# Editing a minibinder against an archaeal ACT domain-containing protein

The target is an ACT domain-containing protein from unclassified Archaea.

Target sequence: MAKGFSIDKDKIIKILKDSAISAYTDVVCLSVAKNINSIALFKKFVSEIENPNDVIINSLGKTTITMLLHEKLLEKAKNVFSKEIRDINVKTGAIFLKCRKEVNTTPGITAYLSSLFADKNVAIYEMISTYTDYVIVINEKETFRMASYIKKSLGC

Starting binder sequence: SSLKKKFLDLILDVNGTVTLMNRLDGDDFEIDVKVDFDDDDYDEDLDKKIKKAAKELEEEIKNQ

Computed backbone of the complex, before any changes:
């Protein structure tokens, strides 16, 4: 009876069906070493941002600060963070899913979302989630095609 | 703004990982924050302050 085991795709699609899906291009992903100096620089950087929509994600880990920014902020970020920068990914896009609460406790969600990108042979650079939101960072050129595919797959 | 500075100071006090997402969906703006404290460092008061500060900042931005 080992064959026939499968993820309940219909349940997962039902949970994801009401998700708000947005897609953005012209974003960059920046990783910065986290230390006393870079924390001060981070506070300065964020305080100087006029449009909050230009900073999409801040992930403050133990050793790294990761930011997803509108590309127009890249040069400012380079100037502020300087040698603390660990990595920069340009020519990226981001897909946001704002999901219902059940997503937070349903382990098959991430696997299902990832499978949609595999279906189209699209590499995921980053997949970041909070309790109910997913942000999936991919090549800029694939972003709108993948957003459309996700919407179709979910019946949005 | 002073709410932004207060919020930043709070999340930087977390012993653990903080993930922030700003939703950029037309006229709707939301700040979603997830706080993962390190083992044995859970601080319920700090967690509540962060969630409250995030909501206050969210409302400030919506009213701009």
């Amino acid at each position: 009876m080992a064959k026939g085991f499968s993820i309940d795709k219909d349940k997962i699609i039902k949970i994801l069906k009401d998700s708000a899906i947005s897609a953005y291009t012209d974003v960059v992903c920046l990783s910065v070493a986290k230390n006393i100096n870079s924390i001060a620089l981070f506070k300065k950087f964020v305080s100087e941002i006029e449009n909050p929509n230009d900073v999409i994600i801040n992930s403050l880990g133990k050793t790294t600060i990761t930011m997803l920014l509108h590309e127009k902020l890249l040069e400012k970020a380079k100037n502020v963070f300087s040698k603390e920068i660990r990595d920069i990914n340009v020519k990226t896009g981001a897909i946001f899913l704002k999901c219902r609460k059940e997503v937070n406790t349903t382990p098959g969600i991430t696997a299902y979302l990832s499978s949609l990108f595999a279906d189209k042979n699209v590499a995921i650079y980053e997949m970041i989630s909070t309790y109910t939101d997913y942000v999936i960072v991919i090549n800029e050129k694939e972003t709108f095609r993948m957003a459309s595919y996700i919407k179709k797959s979910l019946g949005c | 703004s002073s709410l932004k500075k207060k919020f930043l100071d709070l999340i930087l006090d977390v012993n653990g990982t903080v993930t922030l997402m700003n939703r950029l969906d037309g006229d709707d703006f939301e700040i979603d924050v997830k706080v993962d404290f390190d083992d044995d460092d859970y601080d319920e008061d700090l967690d509540k302050k962060i969630k409250k500060a995030a909501k206050e900042l969210e409302e400030e931005i919506k009213n701009q």

Every structure and every effect on binding described here comes from computation, not from experiment.

## The binder's second helix and second strand

In plain terms, does changing the binder's Lys51 to Leu help or harm binding?

Neither, by the prediction. Lys51, in the second helix, only grazes the target's Tyr131, and leucine makes no lasting contact with the target. There seems to be little to gain or lose here, and the starting design remains the best so far.

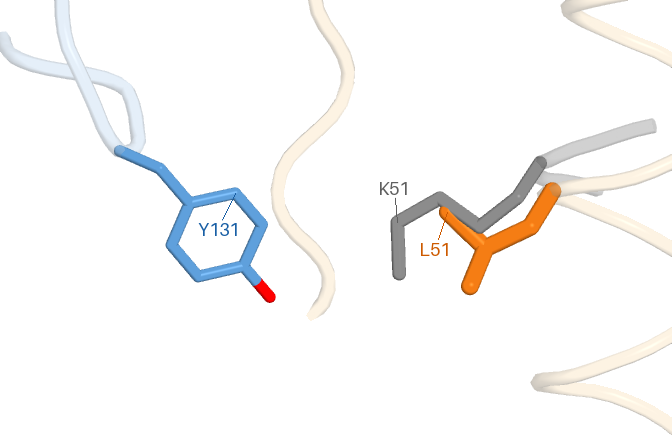
The Lys51 to Leu edit near the target's Tyr131, with the old side chain in gray, the new one in orange and the target in blue. In every panel, a dashed line is a polar contact in that particular model; some don't hold up in repeat predictions, and the text doesn't count them.

What effect does Glu30 to Tyr have on the binder's affinity?

It has no discernible effect on predicted affinity. Glu30, on the second strand, forms a salt bridge with the target's Lys98, whereas tyrosine finds no stable partner. The charge pair therefore appears dispensable, as exposed salt bridges often are. Glu30 stays.

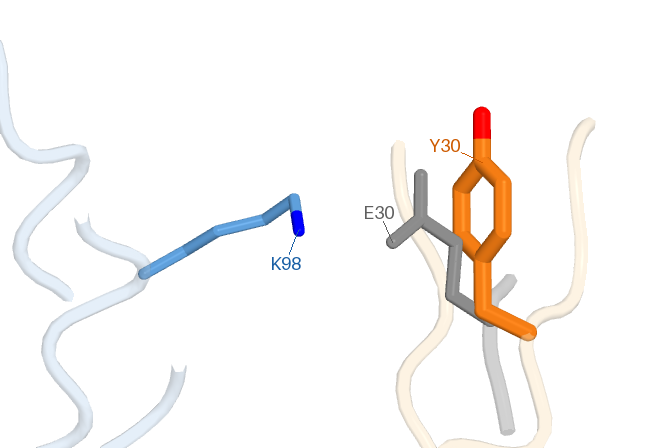
The Glu30 to Tyr edit beside the target's Lys98.

## The binder's first helix and first strand

Does changing Ile11 to Tyr weaken the interaction with the target?

Yes, the predicted interaction weakens. Ile11 projects from the first helix and rests against the target's Leu60, a natural pairing of aliphatic side chains. With tyrosine, the complex cannot be modelled reliably, so its new contacts are unknown. Either the bulky ring or its hydroxyl could be responsible, and Ile11 is retained.

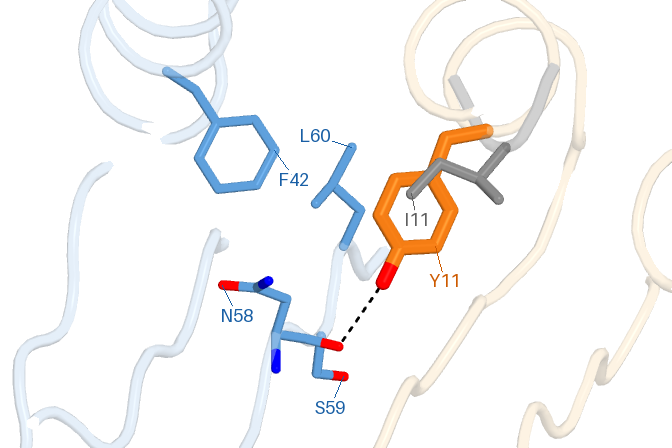
The Ile11 to Tyr edit with the target's Phe42, Asn58, Ser59 and Leu60.

Were Ile11 changed to Phe, how would the binder fare against the best design so far?

It is predicted to fare far worse. Again, a design with isoleucine against the target's Leu60 gives way to one with no dependable binding arrangement. Phenylalanine has no hydroxyl, so the two variants together suggest that the size and shape of an aromatic ring are the obstacle. Ile11 stays.

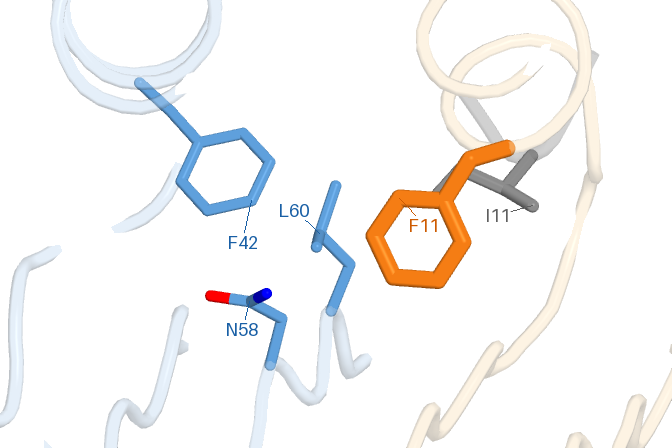
The Ile11 to Phe edit with the target's Phe42, Asn58 and Leu60.

Would changing Leu20 to Val damage the interface?

No, it is predicted to benefit binding. Leu20, on the first strand, makes a backbone hydrogen bond with the target's Asn58 and also leans its side chain on that residue. Valine keeps the bond but gives up the packing, so the contacts alone do not explain the gain. Valine branches at its beta carbon and favors extended strands, which may steady the pairing with the target. This variant becomes the best design so far.

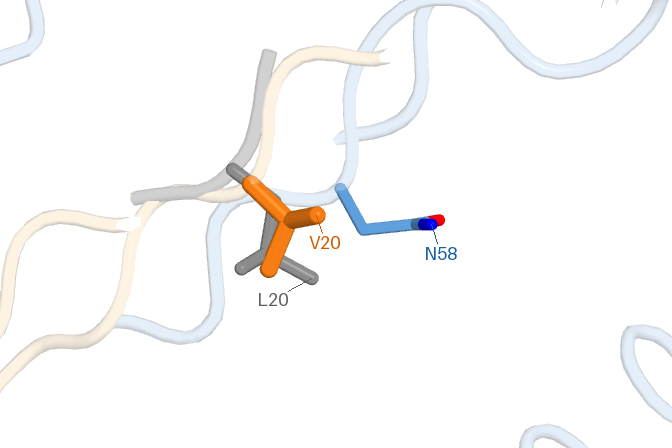
The Leu20 to Val edit beside the target's Asn58.

Does the Val18 to Leu variant bind less or more avidly than the best design so far?

Much less avidly, according to the prediction. Val18, on the same strand, both pairs its backbone with the target's Leu60 and packs against it. Leucine preserves the hydrogen bond but loses the packing, and the binder's Ile11 loses touch with Leu60 as well. The longer side chain probably disturbs a closely fitted hydrophobic cluster, so Val18 is kept.

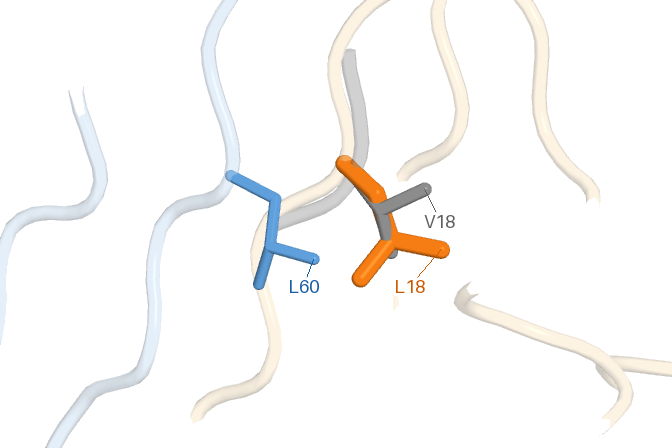
The Val18 to Leu edit beside the target's Leu60.

## The binder's sheet and charged side chains

Does Glu30 to Asp help or harm binding?

Neither, really, in the model. Aspartate keeps the negative charge but is one carbon shorter, and the salt bridge with the target's Lys98 dwindles to a glancing contact. As with tyrosine, losing the bridge seems to cost little. The design keeps Glu30.

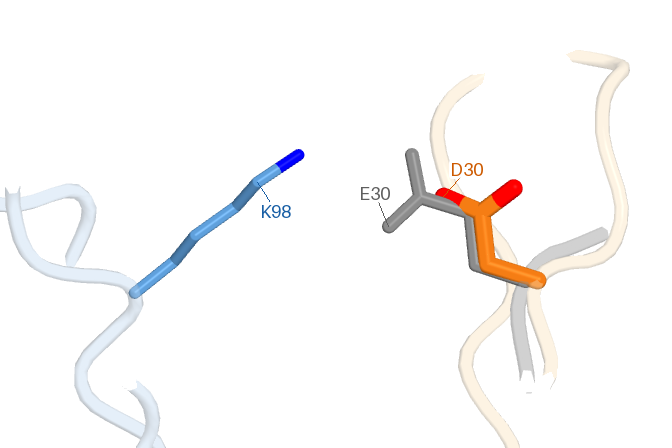
The Glu30 to Asp edit beside the target's Lys98.

How does Lys6 to Arg affect affinity for the target?

Computed affinity is about the same. Position 6 lies in the binder's first helix, and neither side chain makes sustained contact with the target. Exchanging positive residues away from the interface would be expected to matter little, and the edit is not carried forward.

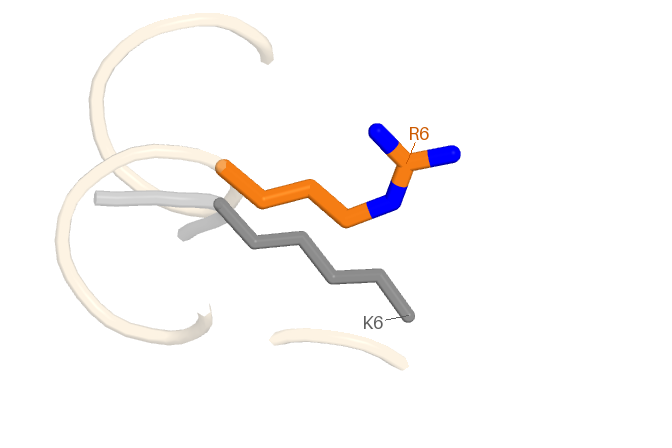
The Lys6 to Arg edit, with no target residue near enough to be drawn.

Does changing Thr19 to Ile weaken the interaction?

No, the predicted interaction tightens. In the best design so far, Thr19 on the first strand only brushes the target's Ile57, Asn58, Ser59, Ile128, Ser129 and Thr130. Isoleucine settles against Ile128, and elsewhere the binder's Asp38 comes to rest on the target's Lys62. The edit keeps a strand-friendly branched shape while replacing a hydroxyl with more hydrocarbon, which plausibly suits Ile128 better. Ile19 joins Val20 in the best design so far.

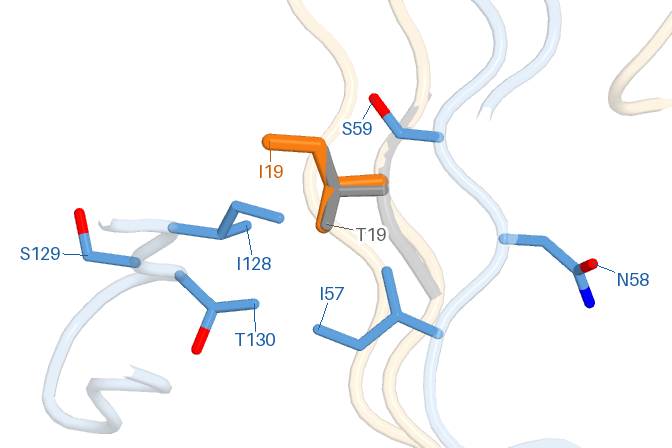
The Thr19 to Ile edit with the target's Ile57, Asn58, Ser59, Ile128, Ser129 and Thr130.

If the binder carried Glu30 to Trp, how would it compare with the best design so far?

It would be on par, the prediction says. Tryptophan lies against the target's Lys98 in place of the salt bridge. The binder's Arg23 is no longer close to that like charge and its Lys4 gains contact with the target's Ser47, while its Asp38 loses packing on the target's Lys62. With tyrosine, aspartate and tryptophan all tolerated, position 30 looks permissive. Glu30 remains.

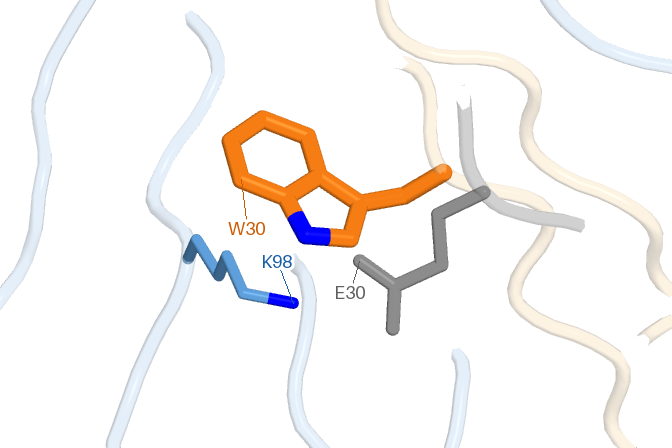
The Glu30 to Trp edit beside the target's Lys98.

Can you tell whether Leu24 to Tyr damages the interface?

It does not, as binding is predicted to hold. The binder's Leu24, on the first strand, packs against the target's Asn53. Tyrosine does likewise, and its backbone gains a hydrogen bond to the target's own Tyr24, while the binder's Asp38 loses packing on the target's Lys62. An added hydrogen bond need not bring a net gain, and the edit is set aside.

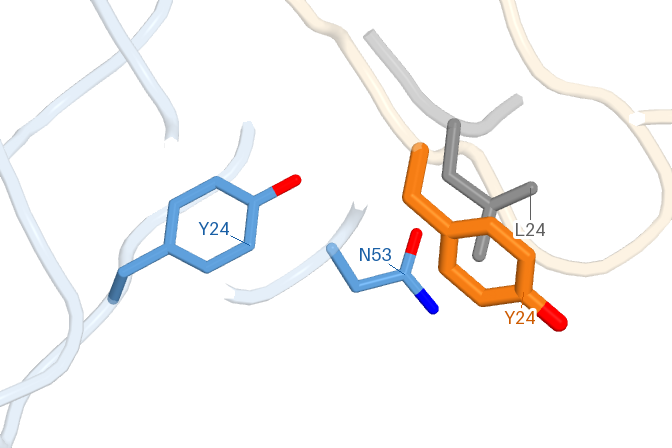
The binder's Leu24 to Tyr edit with the target's Tyr24 and Asn53.

Would the Arg23 to Met variant bind less or more avidly than the best design so far?

About equally avidly, as modelled. Arg23, on the first strand, lies against the target's Phe96 and Lys98, bringing two positive charges close. Methionine removes that pairing, keeps both contacts and also reaches the target's Asp133. The binder's Glu30 and Asp32 gain packing on the target's Lys98 and Asp133 respectively, while its Asp38 loses packing on Lys62. The repulsion was perhaps mild to begin with, and Arg23 stays.

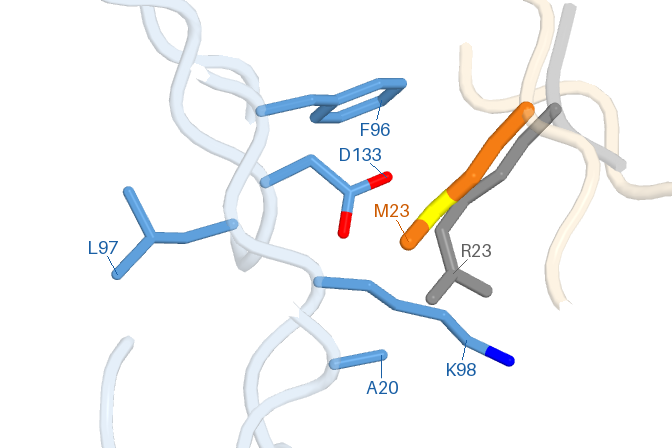
The Arg23 to Met edit with the target's Ala20, Phe96, Leu97, Lys98 and Asp133.

Put plainly, does Phe29 to Tyr help or harm binding?

The prediction shows neither. Phe29, on the second strand, sits against the target's Pro52 and Asn53, and tyrosine keeps only the proline contact. The binder's Glu30 gains packing on the target's Lys98, while its Asp38 loses packing on Lys62. Either ring can lie against proline, which may be why the hydroxyl matters little. Phe29 is retained.

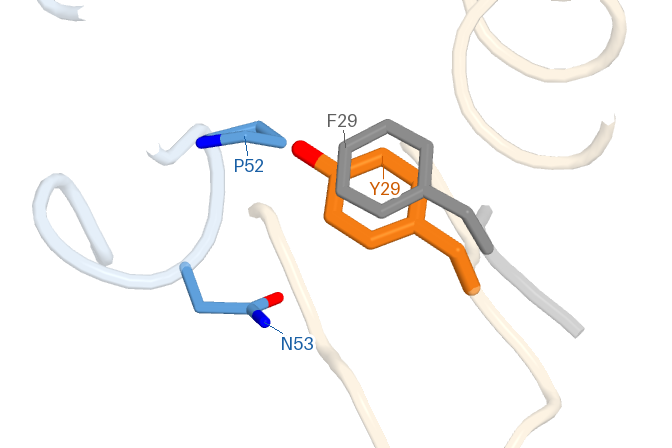
The Phe29 to Tyr edit with the target's Pro52 and Asn53.

## Around the target's helix and Leu60

What does Lys4 to Phe do to the binder's affinity?

Predicted affinity falls sharply. Lys4, in the first helix, hydrogen bonds to the backbone of the target's Val46 and Ile49 and packs on Val46. Phenylalanine keeps the packing but cannot make those bonds. The binder's Leu8 and Thr17 gain contacts with the target's Lys43 and Gly61, while its Leu12 and Phe29 lose theirs with Phe42 and Pro52. Lysine's amino group likely anchors the binder to carbonyls at the end of the target's helix, and it stays.

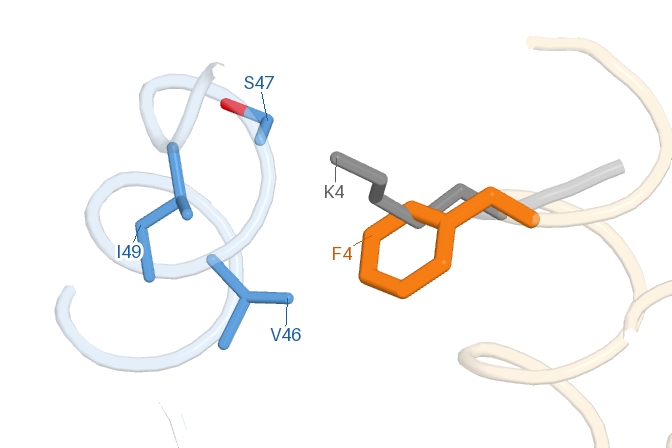
The Lys4 to Phe edit with the target's Val46, Ser47 and Ile49.

Does changing Val18 to Tyr weaken the interaction?

Yes, it is predicted to weaken it greatly. Valine supplies a backbone hydrogen bond and packing at the target's Leu60, whereas the tyrosine variant yields no trustworthy model of the complex. Together with the leucine result, this suggests little room for a side chain larger than valine. Val18 is kept.

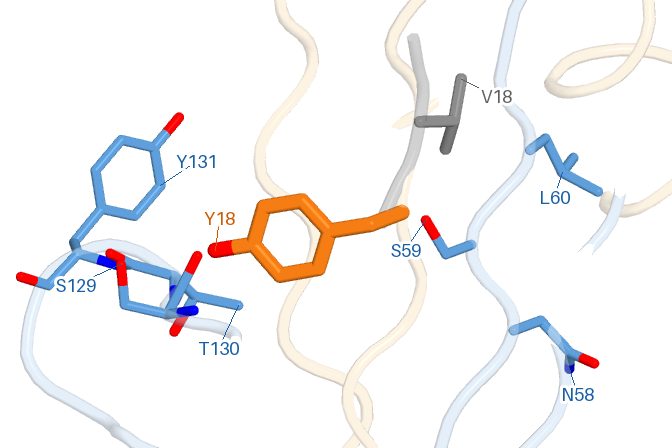
The Val18 to Tyr variant laid onto the earlier design's pose, with the target's Asn58, Ser59, Leu60, Ser129, Thr130 and Tyr131.

Were Leu12 changed to Thr, how would the binder fare against the best design so far?

It is predicted to fare far better. Leu12, in the first helix, touches the target's Ile39, Phe42, Lys43 and Leu60, and threonine keeps all but Leu60. The binder's Leu8 gains the target's Lys43 and Ser47, and its Lys4 shifts its packing from Val46 to Ser47. Meanwhile, the binder's Met21 and Asp38 lose packing on the target's Ile57 and Lys62. The smaller side chain may let the two helices settle together more comfortably, though the contacts do not establish this. The edit is carried forward.

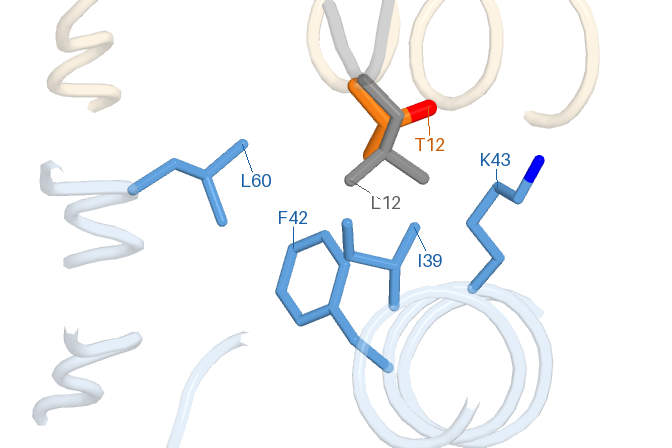
The Leu12 to Thr edit with the target's Ile39, Phe42, Lys43 and Leu60.

## The whole interface

The best design overall combines Leu20 to Val, Thr19 to Ile and Leu12 to Thr. It is predicted to bind far better than the starting design, with a confidently modelled interface.

Final binder sequence: SSLKKKFLDLITDVNGTVIVMNRLDGDDFEIDVKVDFDDDDYDEDLDKKIKKAAKELEEEIKNQ

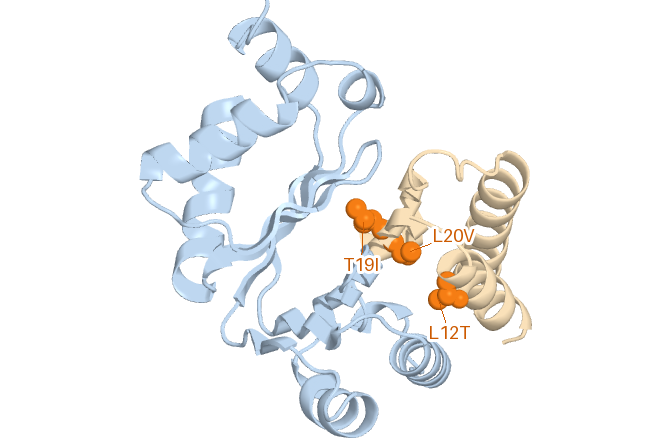
The final complex, with the target in pale blue, the binder in pale orange and the side chains that differ from the start as orange spheres.

The predictions favor a binder strand that pairs through positions 18, 20 and 22 with the target's Leu60, Asn58 and Ile56. Beta-branched hydrophobic residues suit it: valine at 18 and 20, and isoleucine at 19 against the target's Ile128. The binder's Met21 also spreads across the target's sheet, though it was never edited.

On the binder's first helix, the predictions favor lysine at 4 for bonding to the target's backbone, isoleucine at 11 against Leu60, and the smaller threonine at 12 against Ile39, Phe42 and Lys43. The binder's Leu8 and the salt bridge from its Asp9 to the target's Lys43 add to this face but remain untested.

The edits tried at binder positions 6, 23, 24, 29, 30 and 51 make little predicted difference. What the predictions advise against is crowding the target's Leu60, with aromatic rings at 11 or with leucine or tyrosine at 18, and giving up the hydrogen bonds of Lys4 for a nonpolar ring.